Fitting a Minibinder to a DUF1643 Protein

A surface that mixes exposed nonpolar side chains with charged groups and open backbone poses a chemical problem: a binder must cover the greasy parts without stranding the polar ones. The target here, a DUF1643 domain-containing protein from Burkholderiales, presents such a mixture, and the binder is a helical protein of 76 residues. Every structure and outcome below is a computed prediction, not a laboratory measurement.

Target sequence: MATQLNTEIAIKRDAHFSGCGRYRYRLDRLWADSKPLLCFIMLNPSVADDTEDDPTVRKCIGFAERFGCGGFFVVNLYAYIATKPKDLKAAHWPTGGAMADRVIERTLAIVAGHDAGLAICAWGANARRMGRPSELLEMIKAAGLRPHALNINADGTPAHPLMLPYSCGLVPYTSR

Starting binder: NMFEELIRFVKENRDNPSDETIEQLYEMMDRHILPIADEHDRRTGGSSSDEEEDELQRAVGFIERIFQEVIDLFAR

Predicted structure:
Amino acid sequence: MATQLNTEIAIKRDAHFSGCGRYRYRLDRLWADSKPLLCFIMLNPSVADDTEDDPTVRKCIGFAERFGCGGFFVVNLYAYIATKPKDLKAAHWPTGGAMADRVIERTLAIVAGHDAGLAICAWGANARRMGRPSELLEMIKAAGLRPHALNINADGTPAHPLMLPYSCGLVPYTSR
Amino acid sequence: NMFEELIRFVKENRDNPSDETIEQLYEMMDRHILPIADEHDRRTGGSSSDEEEDELQRAVGFIERIFQEVIDLFAR
């Protein structure tokens, strides 16, 4: 019952890609301008999650609705589009550089401009021991937002939403 | 000026490209993108129309495409 949003109101679906097509800087799902917005920070985009709602995006829609939000953005630690973890690890420029950082910062500013906007860290265990999570946490804080997570894995990384139940709440997230 | 820098870099590095060579190309790309984005944000006060964002995306996208073509040649 909590996940009827897709059948009752229109969702604006959009994404911002690099000119070369190798990076997705942001994915948008927006349905109510007057409500708070979320920013999910995940590991990297897959090739399959453009304009259609894959299972991960459907979970994010359900969480955003449950939290009383009017939409969300997805940004990533690494904007490089890769389906396999080894291809991400082999990439020479996985973050997407200055343009990716600009898009993340502007997105966080939009979220911070709405009352009760939240940043949800959700990048999973594959980012463990990498420097990029710390950079994203600093960007979140610089935007005036407190980092949150749906769940925290045993290794201290914030859990990816796909396998989480909708009964998850929000917890403050700090990395060590 | 960007094309001259890029052509010079290719000539200087074509005989033994490395992972560092590829990373330097990405760094050069960022050096040319960043001033365009900064000037756009300064001109618009950080609040730009859809048309203004489209112009930025076109200018930045052009640079991204050019550099990626060169990077792809070096990564082979």
């Amino acid at each position: 019952m909590a996940t009827q949003l897709n059948t009752e109101i229109a969702i604006k679906r959009d994404a911002h890609f690099s000119g070369c097509g190798r990076y997705r800087y942001r994915l948008d799902r927006l349905w109510a301008d007057s409500k708070p917005l979320l920013c999910f920070i995940m590991l990297n985009p897959s090739v399959a999650d453009d304009t259609e709602d894959d299972p991960t995006v459907r979970k994010c829609i359900g969480f955003a609705e449950r939290f009383g939000c009017g939409g969300f953005f997805v940004v990533n630690l690494y904007a490089y589009i890769a389906t396999k973890p080894k291809d991400l690890k082999a990439a020479h420029w996985p973050t997407g550089g200055a343009m990716a950082d600009r898009v993340i910062e502007r997105t966080l500013a939009i979220v911070a401009g709405h009352d009760a906007g939240l940043a949800i860290c959700a990048w999973g265990a594959n980012a463990r021991r990498m420097g990029r999570p710390s950079e994203l946490l600093e960007m979140i804080k610089a935007a005036g937002l407190r980092p949150h997570a749906l769940n925290i894995n045993a290794d201290g990384t914030p859990a990816h939403p796909l396998m989480l139940p909708y009964s998850c709440g929000l917890v403050p997230y700090t990395s060590r | 000026n960007m094309f001259e820098e890029l052509i010079r870099f290719v000539k200087e590095n074509r005989d033994n490209p490395s992972d560092e060579t590829i990373e330097q190309l990405y760094e050069m790309m960022d050096r040319h993108i960043l001033p365009i984005a900064d000037e756009h944000d300064r001109r618009t006060g950080g609040s730009s129309s859809d048309e203004e964002e489209d112009e930025l995306q076109r200018a930045v996208g052009f640079i991204e495409r050019i550099f990626q073509e060169v990077i792809d040649l070096f990564a082979r």

The binder's second helix lies along target His92, Trp93 and Ala98. Its third helix runs from target Arg102 and Arg106, past Met99, to the loop from Ser18 to Arg22. Each variant is compared with the working design, the best found so far.

The first swap is glutamate 64 to glutamine. Binder Glu64 rests on target Ser18 and hydrogen-bonds to Tyr25 and the Gly19 backbone. With this swap, predicted binding weakens sharply. The glutamine keeps Tyr25 but shifts toward target Cys20 and Tyr23, giving up the backbone bond. A carboxylate, which accepts hydrogen bonds at both oxygens, may hold this loop more reliably than an amide.

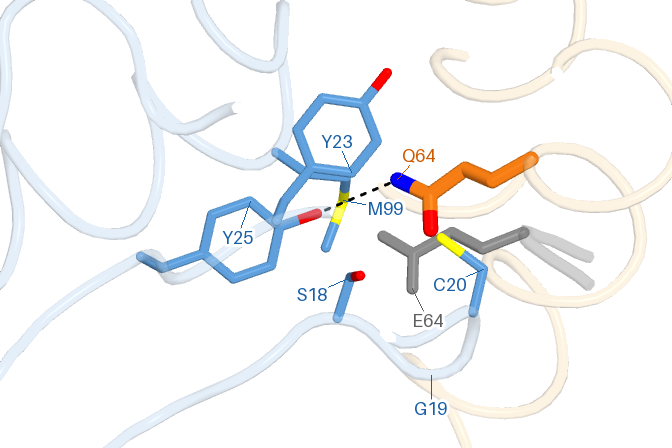
Glutamate 64 to glutamine near target Ser18, Gly19 and Tyr25, with the old side chain gray, the new one orange and target residues blue. Only one of the repeated predictions is pictured each time, with dashes for its possible hydrogen bonds; the discussion ignores those that don't recur across predictions.

Binder Glu53, in the third helix, forms salt bridges with target Arg102 and Arg106. The glutamate 53 to asparagine variant should bind less tightly than the working design. Asn53 makes no lasting contact, and binder Asp38 replaces Asp41 as a partner of Arg102. The shorter, neutral side chain probably lacks both the reach and the charge these arginines favor.

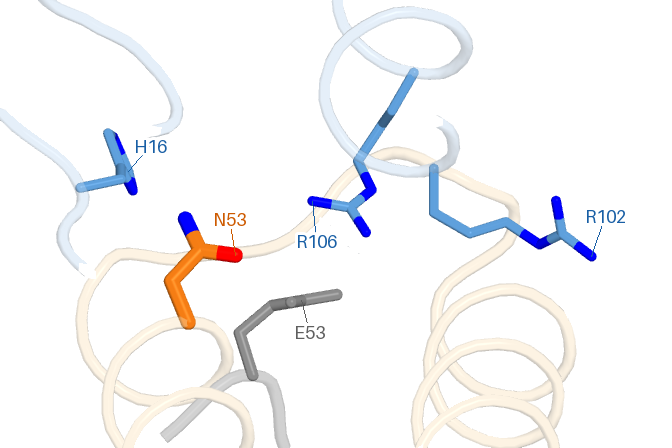
Glutamate 53 to asparagine beside target His16, Arg102 and Arg106.

One turn along, binder Leu56 only grazes target Arg102. If leucine 56 is changed to alanine, the binder is expected to bind much less strongly. Alanine loses touch with the target, and the bridge from binder Glu53 to Arg102 disappears. The leucine's bulk may support its neighbors more than its own light contact suggests.

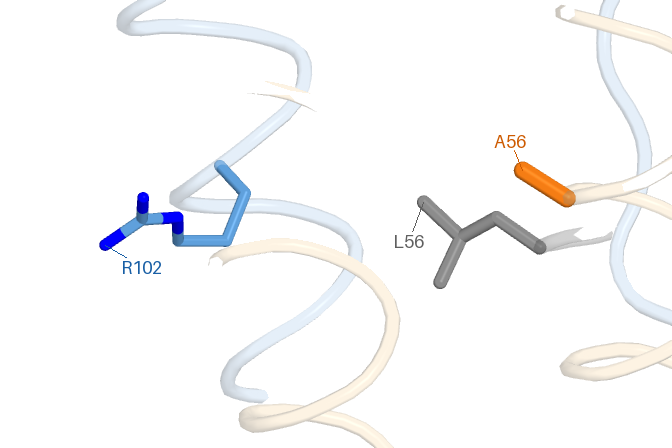
Leucine 56 to alanine near target Arg102.

Next comes glycine 46 to serine, in a binder loop where the glycine brushes target Arg106. The predicted consequence is preserved binding. Serine sits just as lightly, and although binder Ser48 gains a hydrogen bond to Arg106, the swap is not kept. The loop seems to have room for a small side chain.

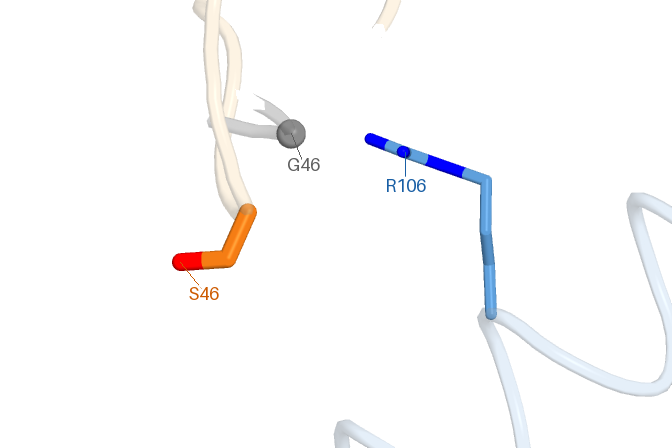
Glycine 46 to serine near target Arg106.

Binder Phe3, in the first helix, has no regular partner on the target. Introduced into the working design, phenylalanine 3 to leucine produces no net change in modelled binding. Leucine also stays clear, so one nonpolar residue presumably substitutes for another away from the interface.

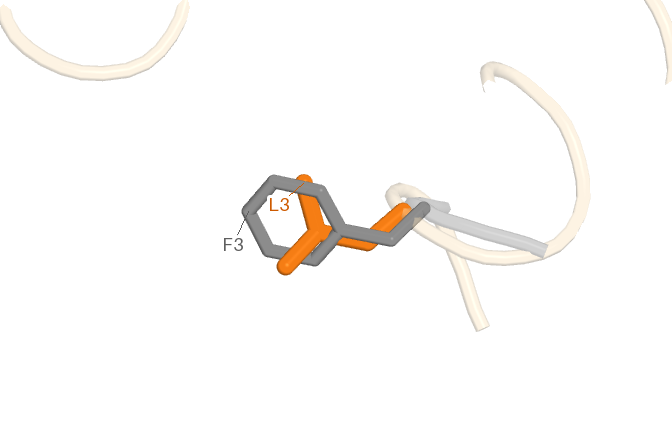
Phenylalanine 3 to leucine, with no target residue close enough to show.

The next variant combines glycine 46 to lysine, valine 60 to alanine and glutamate 64 to glutamine. The original residues lie by target Arg106, Met99 and the Ser18 loop, respectively. With these swaps, the binder appears in the prediction to bind far less tightly. Lys46 leaves the target, but Ala60 still meets Met99 and Gln64 retains the glutamate's partners. Less nonpolar cover and a less acidic surface could both contribute, though the contacts do not settle the cause.

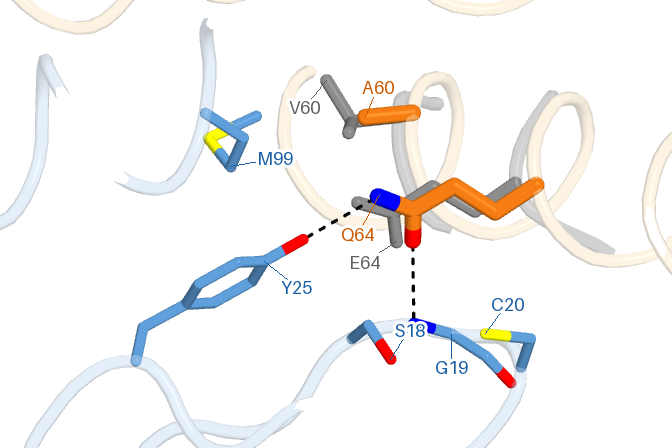
Valine 60 to alanine and glutamate 64 to glutamine, with target Ser18, Gly19, Tyr25 and Met99.

Binder Gln57, in the third helix, just reaches target His16. With glutamine 57 to leucine, predicted binding improves. The leucine settles against His16, while binder Leu56 now presses on Met99 and Arg102, and Ser48 bonds to Arg106. A nonpolar side chain probably covers the histidine ring better and seats the helix more closely. This variant becomes the working design.

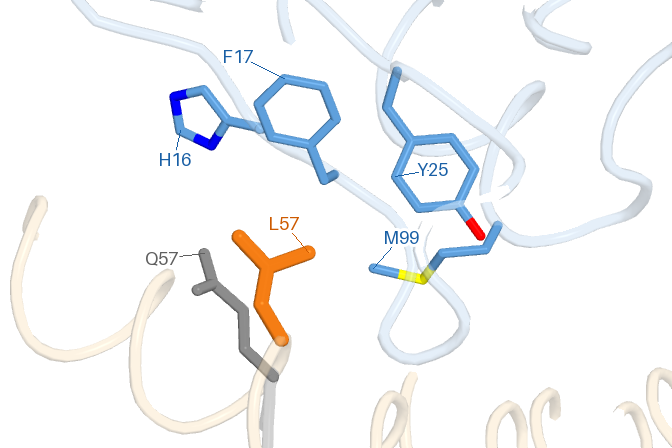
Glutamine 57 to leucine among target His16, Phe17, Tyr25 and Met99.

On this background, binder Glu64 still bonds to target Gly19 and Tyr25. The glutamate 64 to glutamine variant should bind much less tightly than the working design. Glutamine again trades the backbone bond for contact with Cys20. Farther off, binder Asp19 loses its bond to target His92, and Tyr26 leaves His92 and Trp93, suggesting that the whole binder shifts.

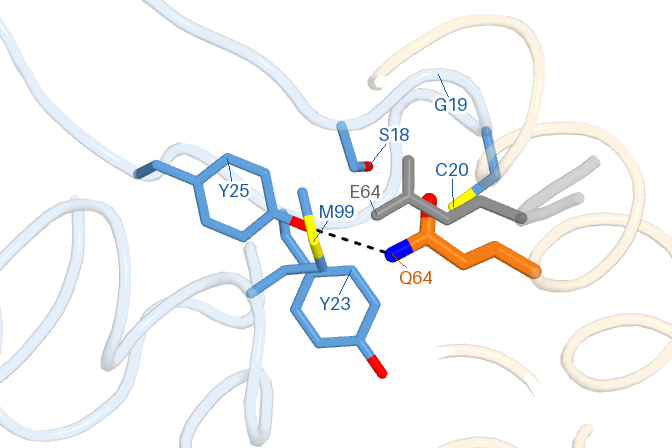
Glutamate 64 to glutamine in the Leu57 design, near target Gly19, Cys20 and Tyr25.

Binder Ile33, in the second helix, makes glancing contact with target Met99. If isoleucine 33 becomes glutamine, the binder is predicted to bind far less strongly. No reliable bound arrangement emerges, so new contacts cannot be read. A polar amide might disturb the nonpolar patch or the packing of the binder's own helices.

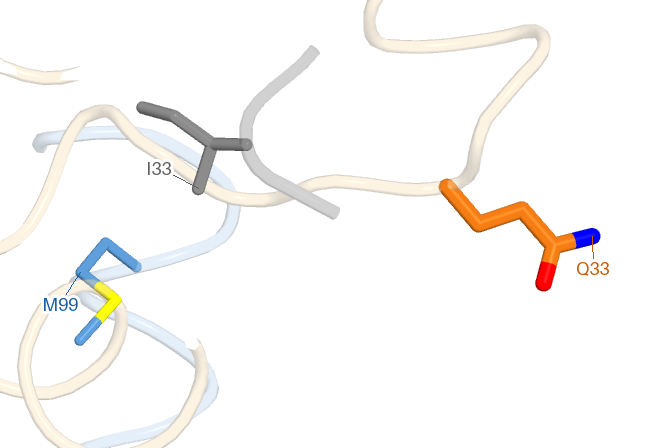
Isoleucine 33 to glutamine near target Met99, with the variant laid onto the earlier design's pose.

Alanine 75 to glutamate alters a position near the binder's end that makes no sustained target contact. The computed consequence is unchanged binding. Glu75 gains a hydrogen bond to target His92, but an exposed bond competes with water and may be worth little. The working design stays as it is.

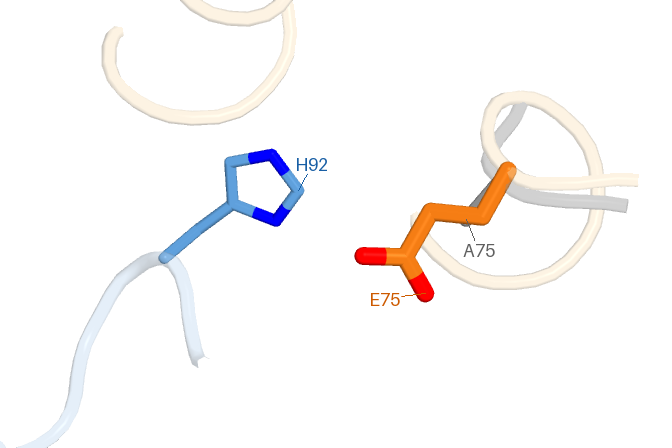
Alanine 75 to glutamate beside target His92.

The following variant joins glutamate 23 to arginine, alanine 37 to isoleucine and alanine 75 to glutamate. Binder Glu23 rests on target His92, Ala37 skims Arg102, and Ala75 is free. Introduced into the working design, these swaps produce a predicted gain in binding. Ile37 fits against target Ala98, Met99 and Arg102, whereas Arg23 and Glu75 touch His92 only lightly. Binder Leu57 also reaches target Tyr25. Filling space at position 37 is a plausible explanation, but no variant isolates it. All three swaps are carried forward.

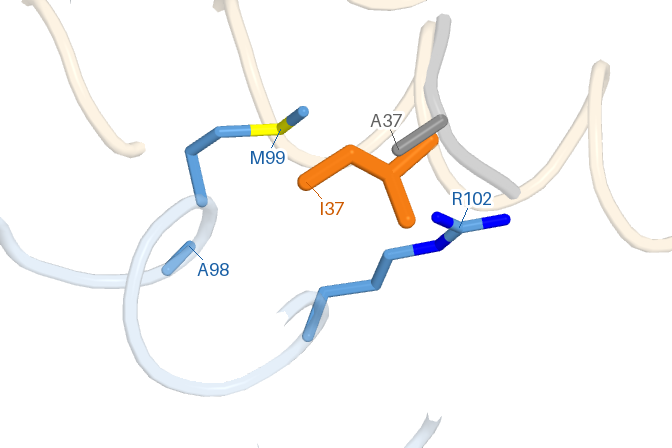
Alanine 37 to isoleucine against target Ala98, Met99 and Arg102.

Isoleucine 22 to valine, serine 49 to threonine and glutamine 68 to alanine come next. Binder Ile22 lies on target His92, Ser49 has no steady partner, and Gln68 lies on Cys20 and Arg22. With these swaps, the modelled binder appears to bind just as tightly. Val22 keeps His92, Thr49 stays clear, and Ala68 merely brushes Cys20. The glutamine's packing may therefore add little.

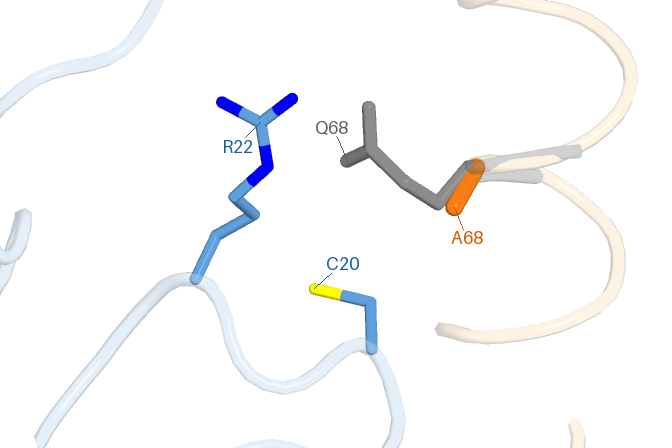
Glutamine 68 to alanine near target Cys20 and Arg22.

Another variant combines lysine 11 to glutamate, glutamine 68 to alanine and arginine 76 to glutamine. Of the original residues, only Gln68 engages the target, at Cys20 and Arg22. With these swaps, predicted binding holds steady. Ala68 makes faint contact, while binder Tyr26 and Glu75 gain polar links to target Arg22. These may offset the lost links from binder Ser48 to Arg106 and from Asp50 to target Lys12. Neither Ala68 variant is retained.

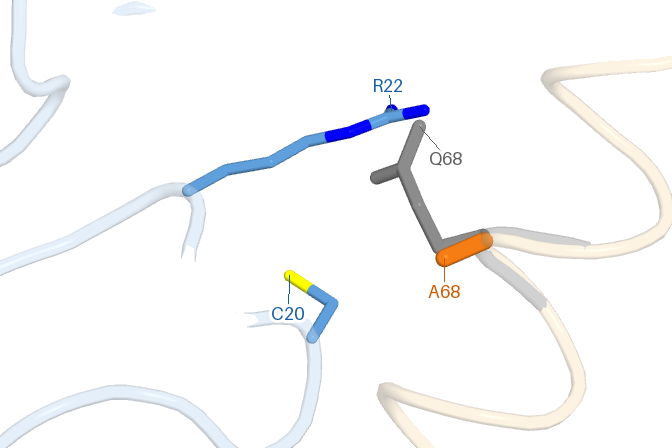
Glutamine 68 to alanine, from the variant containing Glu11 and Gln76, beside target Cys20 and Arg22.

Isoleucine 7 to alanine, leucine 34 to arginine and glutamate 64 to glutamine are then made together. Binder Ile7 is away from the target, Leu34 covers target Ala98, and Glu64 holds the Ser18 loop. This variant should bind about as well as the working design, which remains in place. Arg34 grazes Ala98 and Gln64 keeps the glutamate's partners, although binder Leu57 loses His16 and Asp50 loses Lys12. The cost of glutamine thus seems to depend on context. Earlier gains or the accompanying swaps may cushion it, but the contacts do not show how.

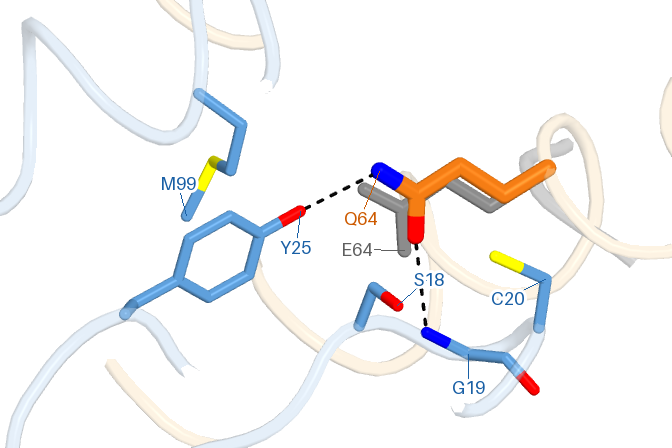
Glutamate 64 to glutamine, from the variant containing Ala7 and Arg34, near target Ser18, Gly19 and Tyr25.

Next are aspartate 30 to glutamate, isoleucine 37 to methionine and glutamate 64 to threonine. Binder Asp30 nestles against target Trp93, Gly97 and Ala98, bonding to the Ala98 backbone; Ile37 spans Ala98, Met99 and Arg102; and Glu64 links Gly19 and Tyr25. If these swaps are made, the binder is expected to bind much less strongly. Glu30 keeps the backbone bond but no longer packs against Ala98, Met37 loses Met99, and Thr64 bonds only to the Cys20 backbone. Threonine is probably too short to replace glutamate, but the loss cannot be assigned to one swap.

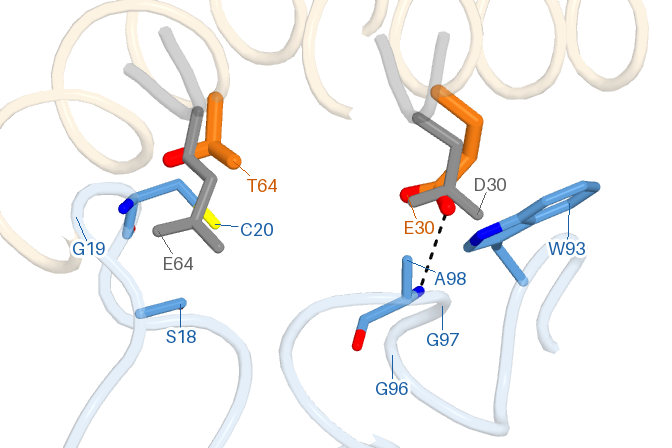
Aspartate 30 to glutamate and glutamate 64 to threonine, with target Ser18, Gly19, Cys20, Trp93 and Ala98.

Leucine 34 to arginine, on its own, changes a second-helix residue that rests on target Ala98. The predicted consequence is preserved binding. Arginine also lies against Ala98, presumably using its hydrocarbon stem while its charge stays in water. The swap is not kept.

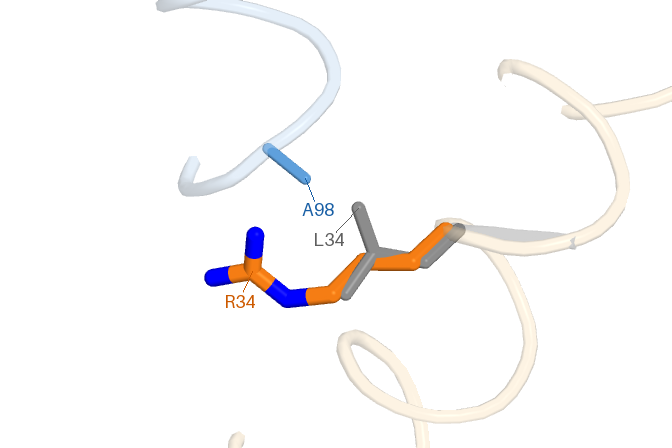
Leucine 34 to arginine beside target Ala98.

The best design overall carries glutamate 23 to arginine, alanine 37 to isoleucine, glutamine 57 to leucine and alanine 75 to glutamate. Its interface is modelled with confidence, and it is predicted to bind far better than the starting binder.

Final binder: NMFEELIRFVKENRDNPSDETIRQLYEMMDRHILPIIDEHDRRTGGSSSDEEEDELLRAVGFIERIFQEVIDLFER

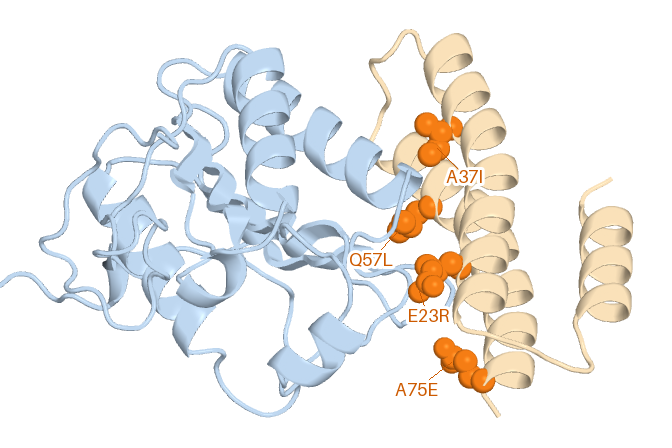
The final complex, with the target pale blue, the binder pale orange and the side chains that differ from the start as orange spheres.

For this target, the predictions favor a nonpolar center flanked by acidic side chains. Binder Leu57 covers target His16 and Tyr25, while Ile37, Leu56 and Val60 gather around Met99, with Ile33 close by. Shrinking Leu56 or making position 33 polar is best avoided, however slight their contacts look.

Around that center, the predictions favor a long acid at binder position 53 for target Arg102 and Arg106, and glutamate at 64 for Tyr25 and the Gly19 backbone, where glutamine is tolerated in only one combination. Binder Asp30 and Tyr26 hold the region from target His92 to Ala98, though neither is tested alone. Binder positions 3, 34, 46, 68 and 75 accept at least some substitutions, and an extra exposed hydrogen bond does not by itself improve predicted binding.